# Nanobody substitutions against 5-carboxymethyl-2-hydroxymuconate isomerase

The target was 5-carboxymethyl-2-hydroxymuconate isomerase from Nitrospirota.

Target sequence: MPHVVIESTGELQAVYQAFAPMLQRTEGEIVKVQECYLAKSGREALLDAVVIEQGTARSFFIQLKRHETTITVRLLPATDPEKTPAVKKAMALVAGLIRKVYPASRYGKTNLQEYLESPVSM

Starting nanobody, numbered sequentially: QVQLVESGGGLVQAGDSLRLSCAASGRTSSILLMAWFRQAPGKEREFVAAISTDDDTTYYADSVRGRFTISKDNAKNTVNLRMNSLKSEDTAIYYCAALGARGSGRVSNSSIYNYWGQGTQVTVSS

Predicted complex (target, then binder):
Amino acid sequence: MPHVVIESTGELQAVYQAFAPMLQRTEGEIVKVQECYLAKSGREALLDAVVIEQGTARSFFIQLKRHETTITVRLLPATDPEKTPAVKKAMALVAGLIRKVYPASRYGKTNLQEYLESPVSM
Amino acid sequence: QVQLVESGGGLVQAGDSLRLSCAASGRTSSILLMAWFRQAPGKEREFVAAISTDDDTTYYADSVRGRFTISKDNAKNTVNLRMNSLKSEDTAIYYCAALGARGSGRVSNSSIYNYWGQGTQVTVSS
């Protein structure tokens, strides 16, 4: 299952406050993260994502969970999209937002390494 | 919310060209796809063409490929369908549709579209 662990003690409130719609496009592919919903506890957020690729739209939620020393980025099981490169790119955009909000944070355990390689000049 | 208004329908002769327009208003920044569907009397609604509003990626039904062109005018928040070499089987009510919320499925599947116009009649006589 696609996932990113981010080593940070930061709160999700700051990620929510910094959120603006994110769009990445390449030929024949659209990746958009269009809304962020913060749970009342402040320990979970959902990001509303849509990808369009090869004539198919996929809507899903990316789930953030805050733990004591980490923030985890995962696909919400209830929306369970096909794990395409476009879906993984959407997750990478969200991980990049967290790193932008918390620049001292570091990527921890992940299976999306190839999608996380260029945070500086993007 | 998003409102869609079609225009440009009418009566034409076989072989003629016609341009349909779909004007979008309201929360248009949320729109990812705009599409045309059509429905002839006694038939199921069918996909015609779609365009991604964030780039120029286009999709066409096989029955119209090469004859119809979908395009967008970002300055006016409009999507156009230029229909060339019209045939009697193109006679239908043409509906504009938009994906501007959540939807999963093929772009040709009418069920993914959240917003619909009222339709404009195109009649092709021979």

All structures and binding outcomes described here were computed rather than measured.

## CDR2 and the CDR3 loop

The variant D55Q/R102Y was expected to hurt binding relative to the starting design, which was retained. Binder D55 had rested against target I30, while R102 in CDR3 had formed a salt bridge with target D48 and lain against target S59 and F61. Tyrosine cannot supply that positive charge, a possible reason why no reliable complex was predicted.

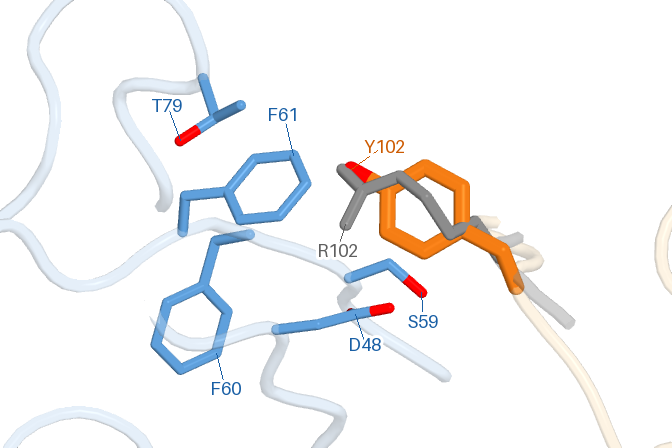
R102Y near target D48, S59 and F61, with the old side chain in gray, the new one in orange and target residues in blue. Dashes in these pictures mark polar contacts in a single prediction; only those that persist from model to model count as bonds in the text.

T57K/S104N was expected to help, and became the current lead. Binder T57 in CDR2 had only grazed target G28, whereas the longer lysine packed against it. N104 preserved the serine's hydrogen bond to the target S59 backbone. The added packing may explain the gain, although neither substitution was tested alone.

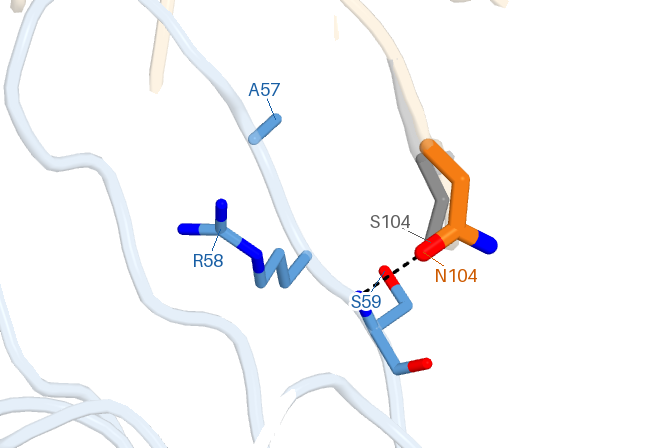
S104N beside target A57, R58 and S59.

L33D/S52R was expected to hurt greatly and was discarded. Binder L33 in CDR1 had packed against target I52, and binder S52 lay at the edge of target I30. No dependable pose emerged, plausibly because charged groups suit these hydrophobic side chains poorly.

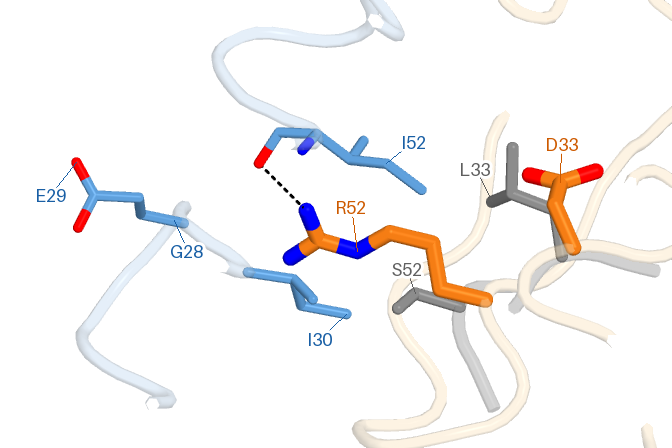
S52R and L33D near target I30 and I52.

A large penalty was also expected from A101L/G103E, which was dropped. The binder backbone had hydrogen-bonded to target Q34 at A101 and to target S59 at G103. The variant could not be placed with confidence, suggesting that larger side chains may obstruct this close approach.

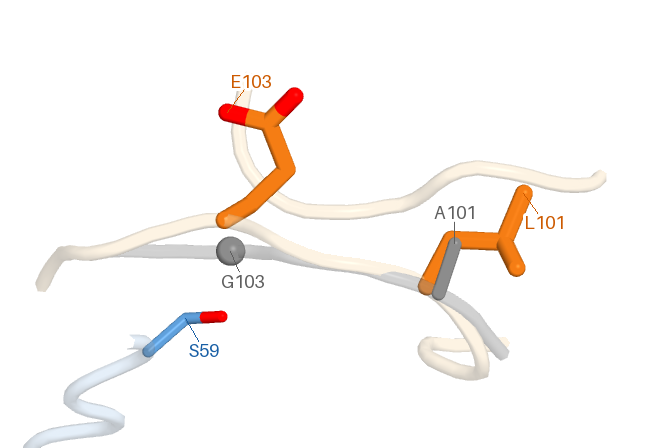
G103E and A101L with target S59.

S52L/D54E was expected to help and replaced the current lead. Where serine had hardly reached target I30, binder L52 packed against target G28, I30 and I52, probably a better match for this nonpolar patch. Binder E54 retained the aspartate's contact with target L23 and its backbone hydrogen bond to target R25. Binder D55 gained a bond to the target G28 backbone, while L33 lost contact with target I52. The contributions of the two substitutions were not separated.

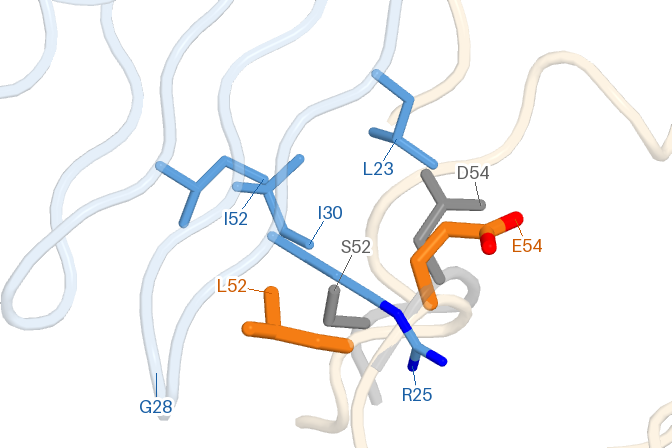
D54E and S52L among target L23, R25, G28, I30 and I52.

## The CDR3 backbone and neighboring loops

On its own, A101P was expected to hurt, so alanine stayed. The backbone hydrogen bond to target Q34 disappeared, as did the main-chain pairing of binder G103 with target S59, although N104 gained contact with target R58. Proline lacks an amide hydrogen and restricts backbone geometry, and either property could have disturbed the loop.

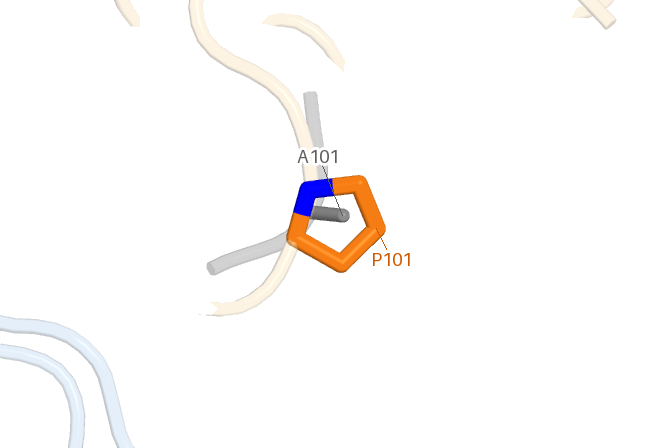
A101P, with no target residue near enough to be drawn.

L52Y/V107T was expected to hurt severely and was not kept. Binder L52 had fitted against target G28, I30 and I52, and V107 had both packed and paired backbones with target G55. The prediction gave no trustworthy arrangement. The bulk of tyrosine, the polarity of threonine or both may have been responsible.

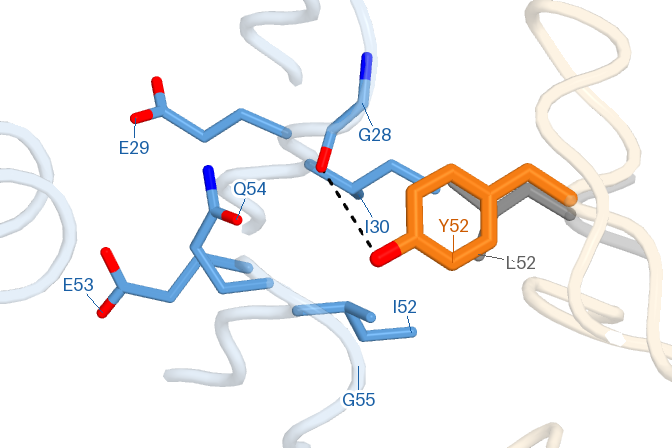
L52Y near target G28, I30 and I52.

The variant A101P/N104T was expected to hurt and was set aside. Binder P101 only brushed target Q34, D48 and S59, without alanine's hydrogen bond, and G103 again lost its main-chain pairing. T104 kept the bond to the target S59 backbone and added packing against target R58. The resemblance to A101P alone pointed to proline as the likelier cause.

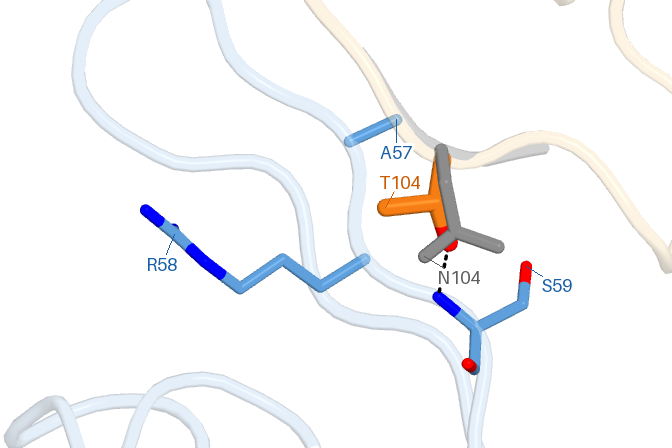
N104T beside target A57, R58 and S59.

L52Y/D55Y was expected to hurt substantially, leaving the current lead unchanged. Binder Y52 contacted target I30 and I52 but, unlike leucine, not G28. Binder Y55 kept the bond to the target G28 backbone, added one to that of target E29, and spread over target R25 and G28 through I30. Binder Y59 also gained a bond to the target G55 backbone. These richer contacts did not explain the result.

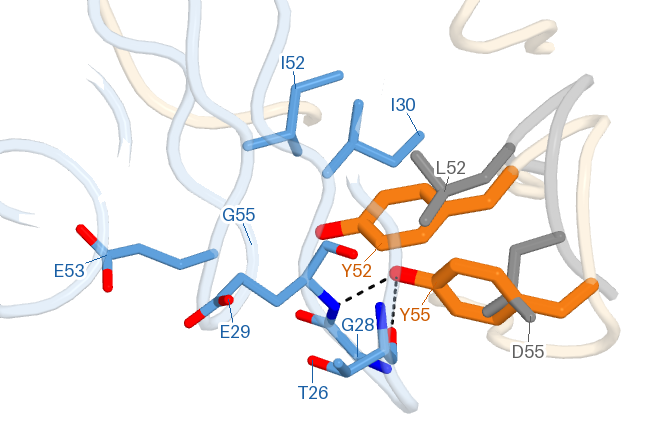
D55Y and L52Y near target G28, E29, I30 and I52.

For S29D/G103V the expectation was a large loss, and the pair was rejected. Binder S29 in CDR1 had been in marginal contact with target K32, whereas G103 had paired backbones with target S59. No credible pose remained. Aspartate might have complemented the lysine, so crowding by the branched valine seemed the more plausible, though unproven, cause.

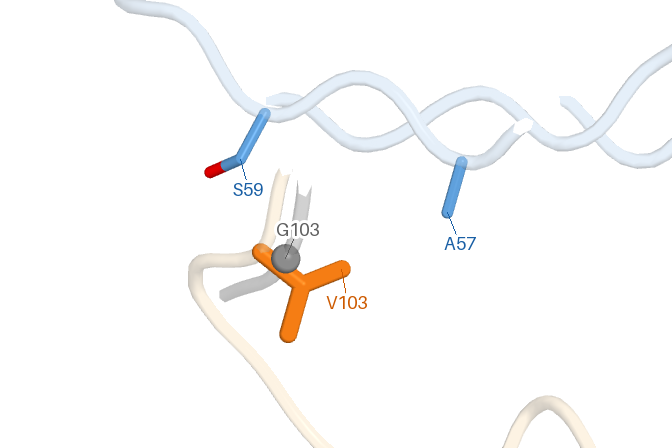
G103V beside target A57 and S59.

## CDR3 along the target strand

Y59K/R102N was expected to hurt considerably and was abandoned. It removed the binder's aromatic ring from target G55 and its arginine from target D48, S59 and F61. Asparagine is short and neutral and cannot replace the salt bridge, which may partly account for the absence of a reliable pose.

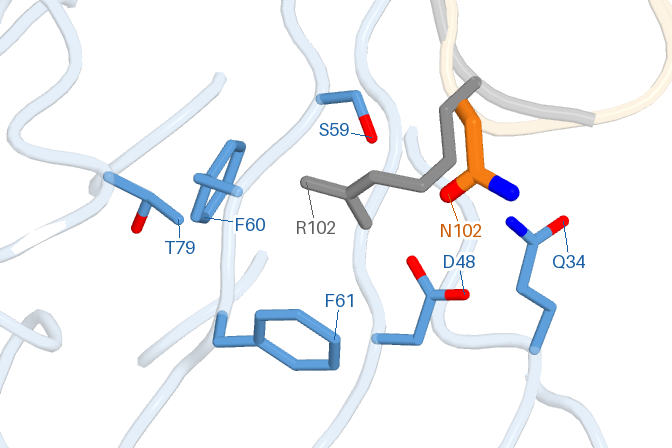
R102N near target D48, S59 and F61.

G103A was expected to make little difference, and glycine was retained. Binder A103 preserved the backbone hydrogen bonds to target S59. The site apparently had room for a methyl group but gained nothing from it.

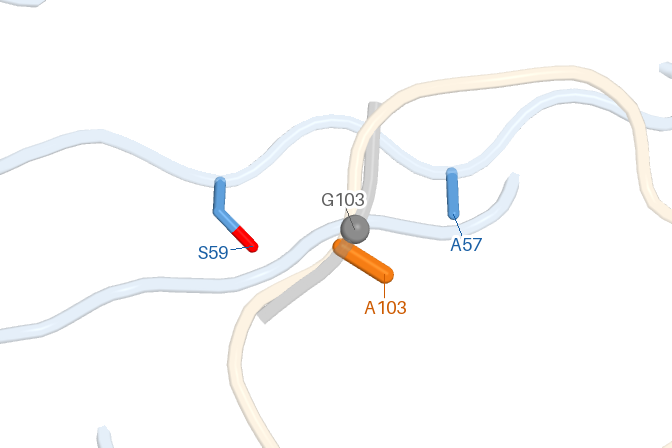
G103A beside target A57 and S59.

S29A/R102L was expected to hurt markedly and was not adopted. Binder A29 made a backbone hydrogen bond to target K32, which serine had scarcely contacted. L102 bonded through its backbone to target S59 but lost the salt bridge to target D48 and the packing against target S59 and F61. Elsewhere, binder N104 met target R58 and L52 left target G28. Losing the arginine's interactions probably outweighed the additions.

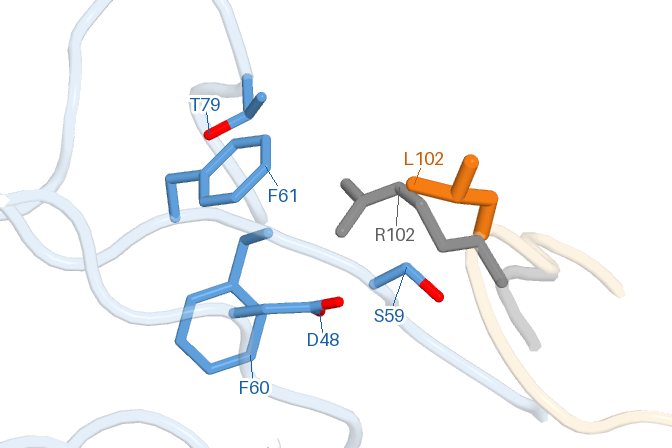
R102L near target D48, S59 and F61.

A steep decline was expected with R102K/G103L, which was likewise discarded. No pose was well supported, although lysine conserved the charge facing target D48. Lysine may not reproduce arginine's flat guanidinium group near target F61, or leucine may have blocked the backbone pairing with target S59. This variant could not distinguish these possibilities.

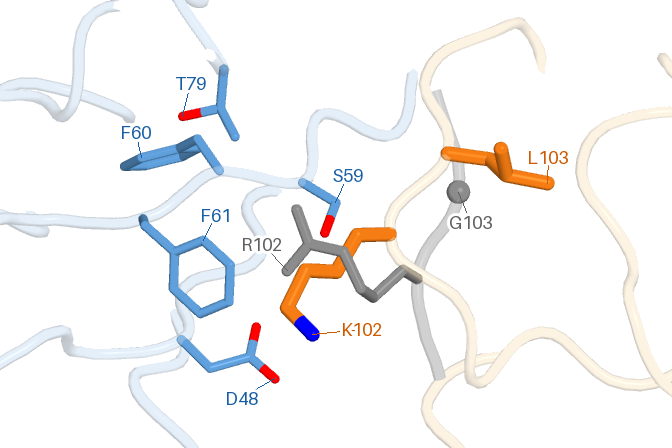
R102K and G103L near target D48, S59 and F61.

N104S/R106S was expected to hurt, so the current lead stood. Binder S104 still bonded to the target S59 backbone, and S106, like the arginine, only skimmed target G55 and T56. However, binder G103 lost its main-chain pairing with target S59, hinting at an indirect effect on loop shape.

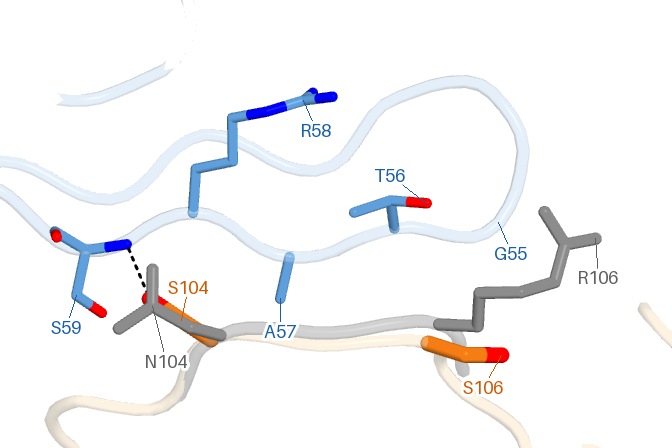
N104S and R106S along target G55 through S59.

## CDR2 and the surface around target G28

The single substitution D55T was expected to help and was carried into the current lead. Binder T55 kept the hydrogen bond to the target G28 backbone and added packing against target R25 and G28. Binder Y59 gained a hydrogen bond to target E29, L52 shifted from target G28 toward E29, and L33 replaced L32 against target I52. A small neutral side chain may sit more comfortably than aspartate beside the acidic target E29.

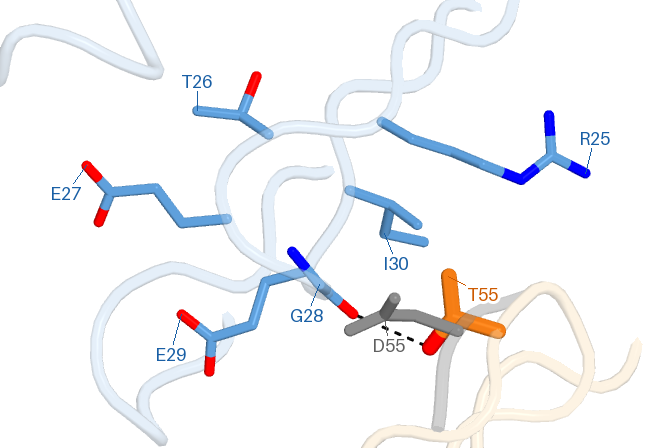
D55T near target R25, G28 and E29.

E54D/G103S was expected to hurt and was not retained. In the current lead, binder E54 contacted target L23 and formed a salt bridge with target R25. The shorter aspartate lost both interactions, though it packed against target R25 and kept its backbone bond there. Binder S103 preserved the bonds to target S59. Binder T55 lost its bond to target G28, L33 left target I52, and L52 moved from target E29 to I30. New contacts from binder R102 to target D48 and R106 to target Q54 apparently did not compensate. Reduced reach at position 54 was the likelier cause.

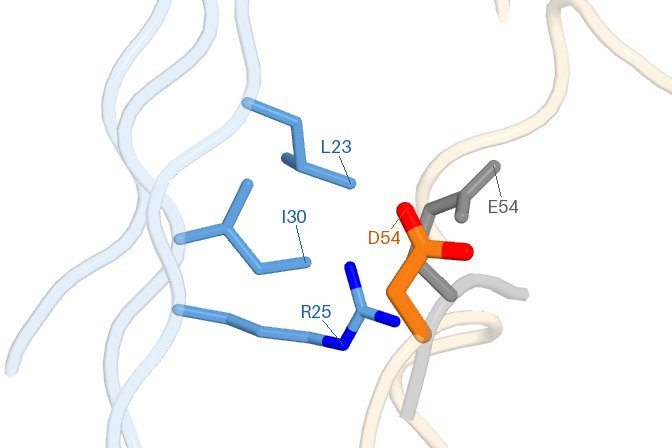
E54D near target L23, R25 and I30.

L52Y/G105R was expected to hurt sharply and was rejected. Binder L52 had packed against target E29 and I52, and G105 had paired backbones with target A57. No convincing complex was obtained. Every variant containing Y52 fared badly, suggesting a size limit, but each carried another substitution, and here arginine could also have disrupted the pairing.

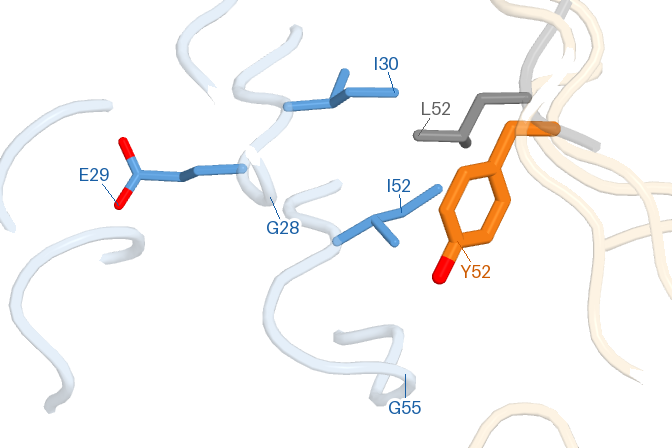
L52Y near target E29, I30 and I52.

## The overall interface

The best design carried S52L/D54E/D55T/T57K/S104N and was predicted to bind far better than the starting nanobody, with a confidently modelled interface.

Final sequence: QVQLVESGGGLVQAGDSLRLSCAASGRTSSILLMAWFRQAPGKEREFVAAILTETDKTYYADSVRGRFTISKDNAKNTVNLRMNSLKSEDTAIYYCAALGARGNGRVSNSSIYNYWGQGTQVTVSS

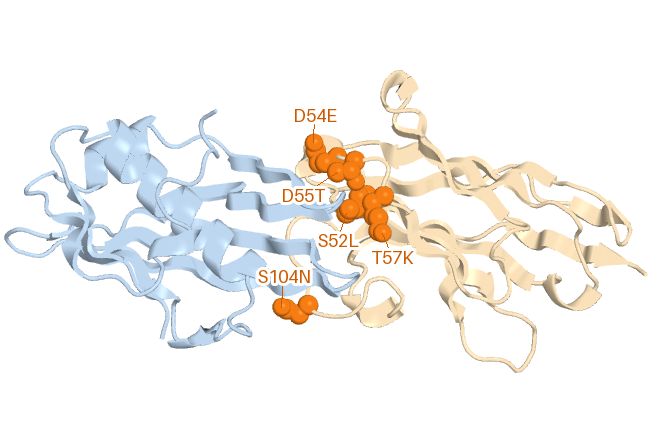
The final complex, with the target in pale blue, the binder in pale orange and side chains that differ from the start as orange spheres.

The predictions favored a CDR3 whose backbone followed the target strand, with binder G103, G105 and V107 bonding to target S59, A57 and G55, respectively. Binder A101 bonded to target Q34, and N104 to the target S59 backbone. Arginine was preferred at binder position 102, against target D48 and F61, although it was only ever replaced alongside another substitution. Position 103 tolerated alanine as well as glycine.

In CDR1 and CDR2, the models favored leucines at binder positions 32, 33 and 52 against target V50 and I52, and a glutamate at 54 long enough to pair with target R25. They also favored threonine at 55 and lysine at 57 beside target G28, with binder Y59 contacting target E29 and G55.

The predictions argued against proline at binder position 101 and, less directly because the evidence came from paired substitutions, against losing R102, adding bulk at 103 or 105, placing tyrosine at 52, or putting charged groups against target I30 and I52.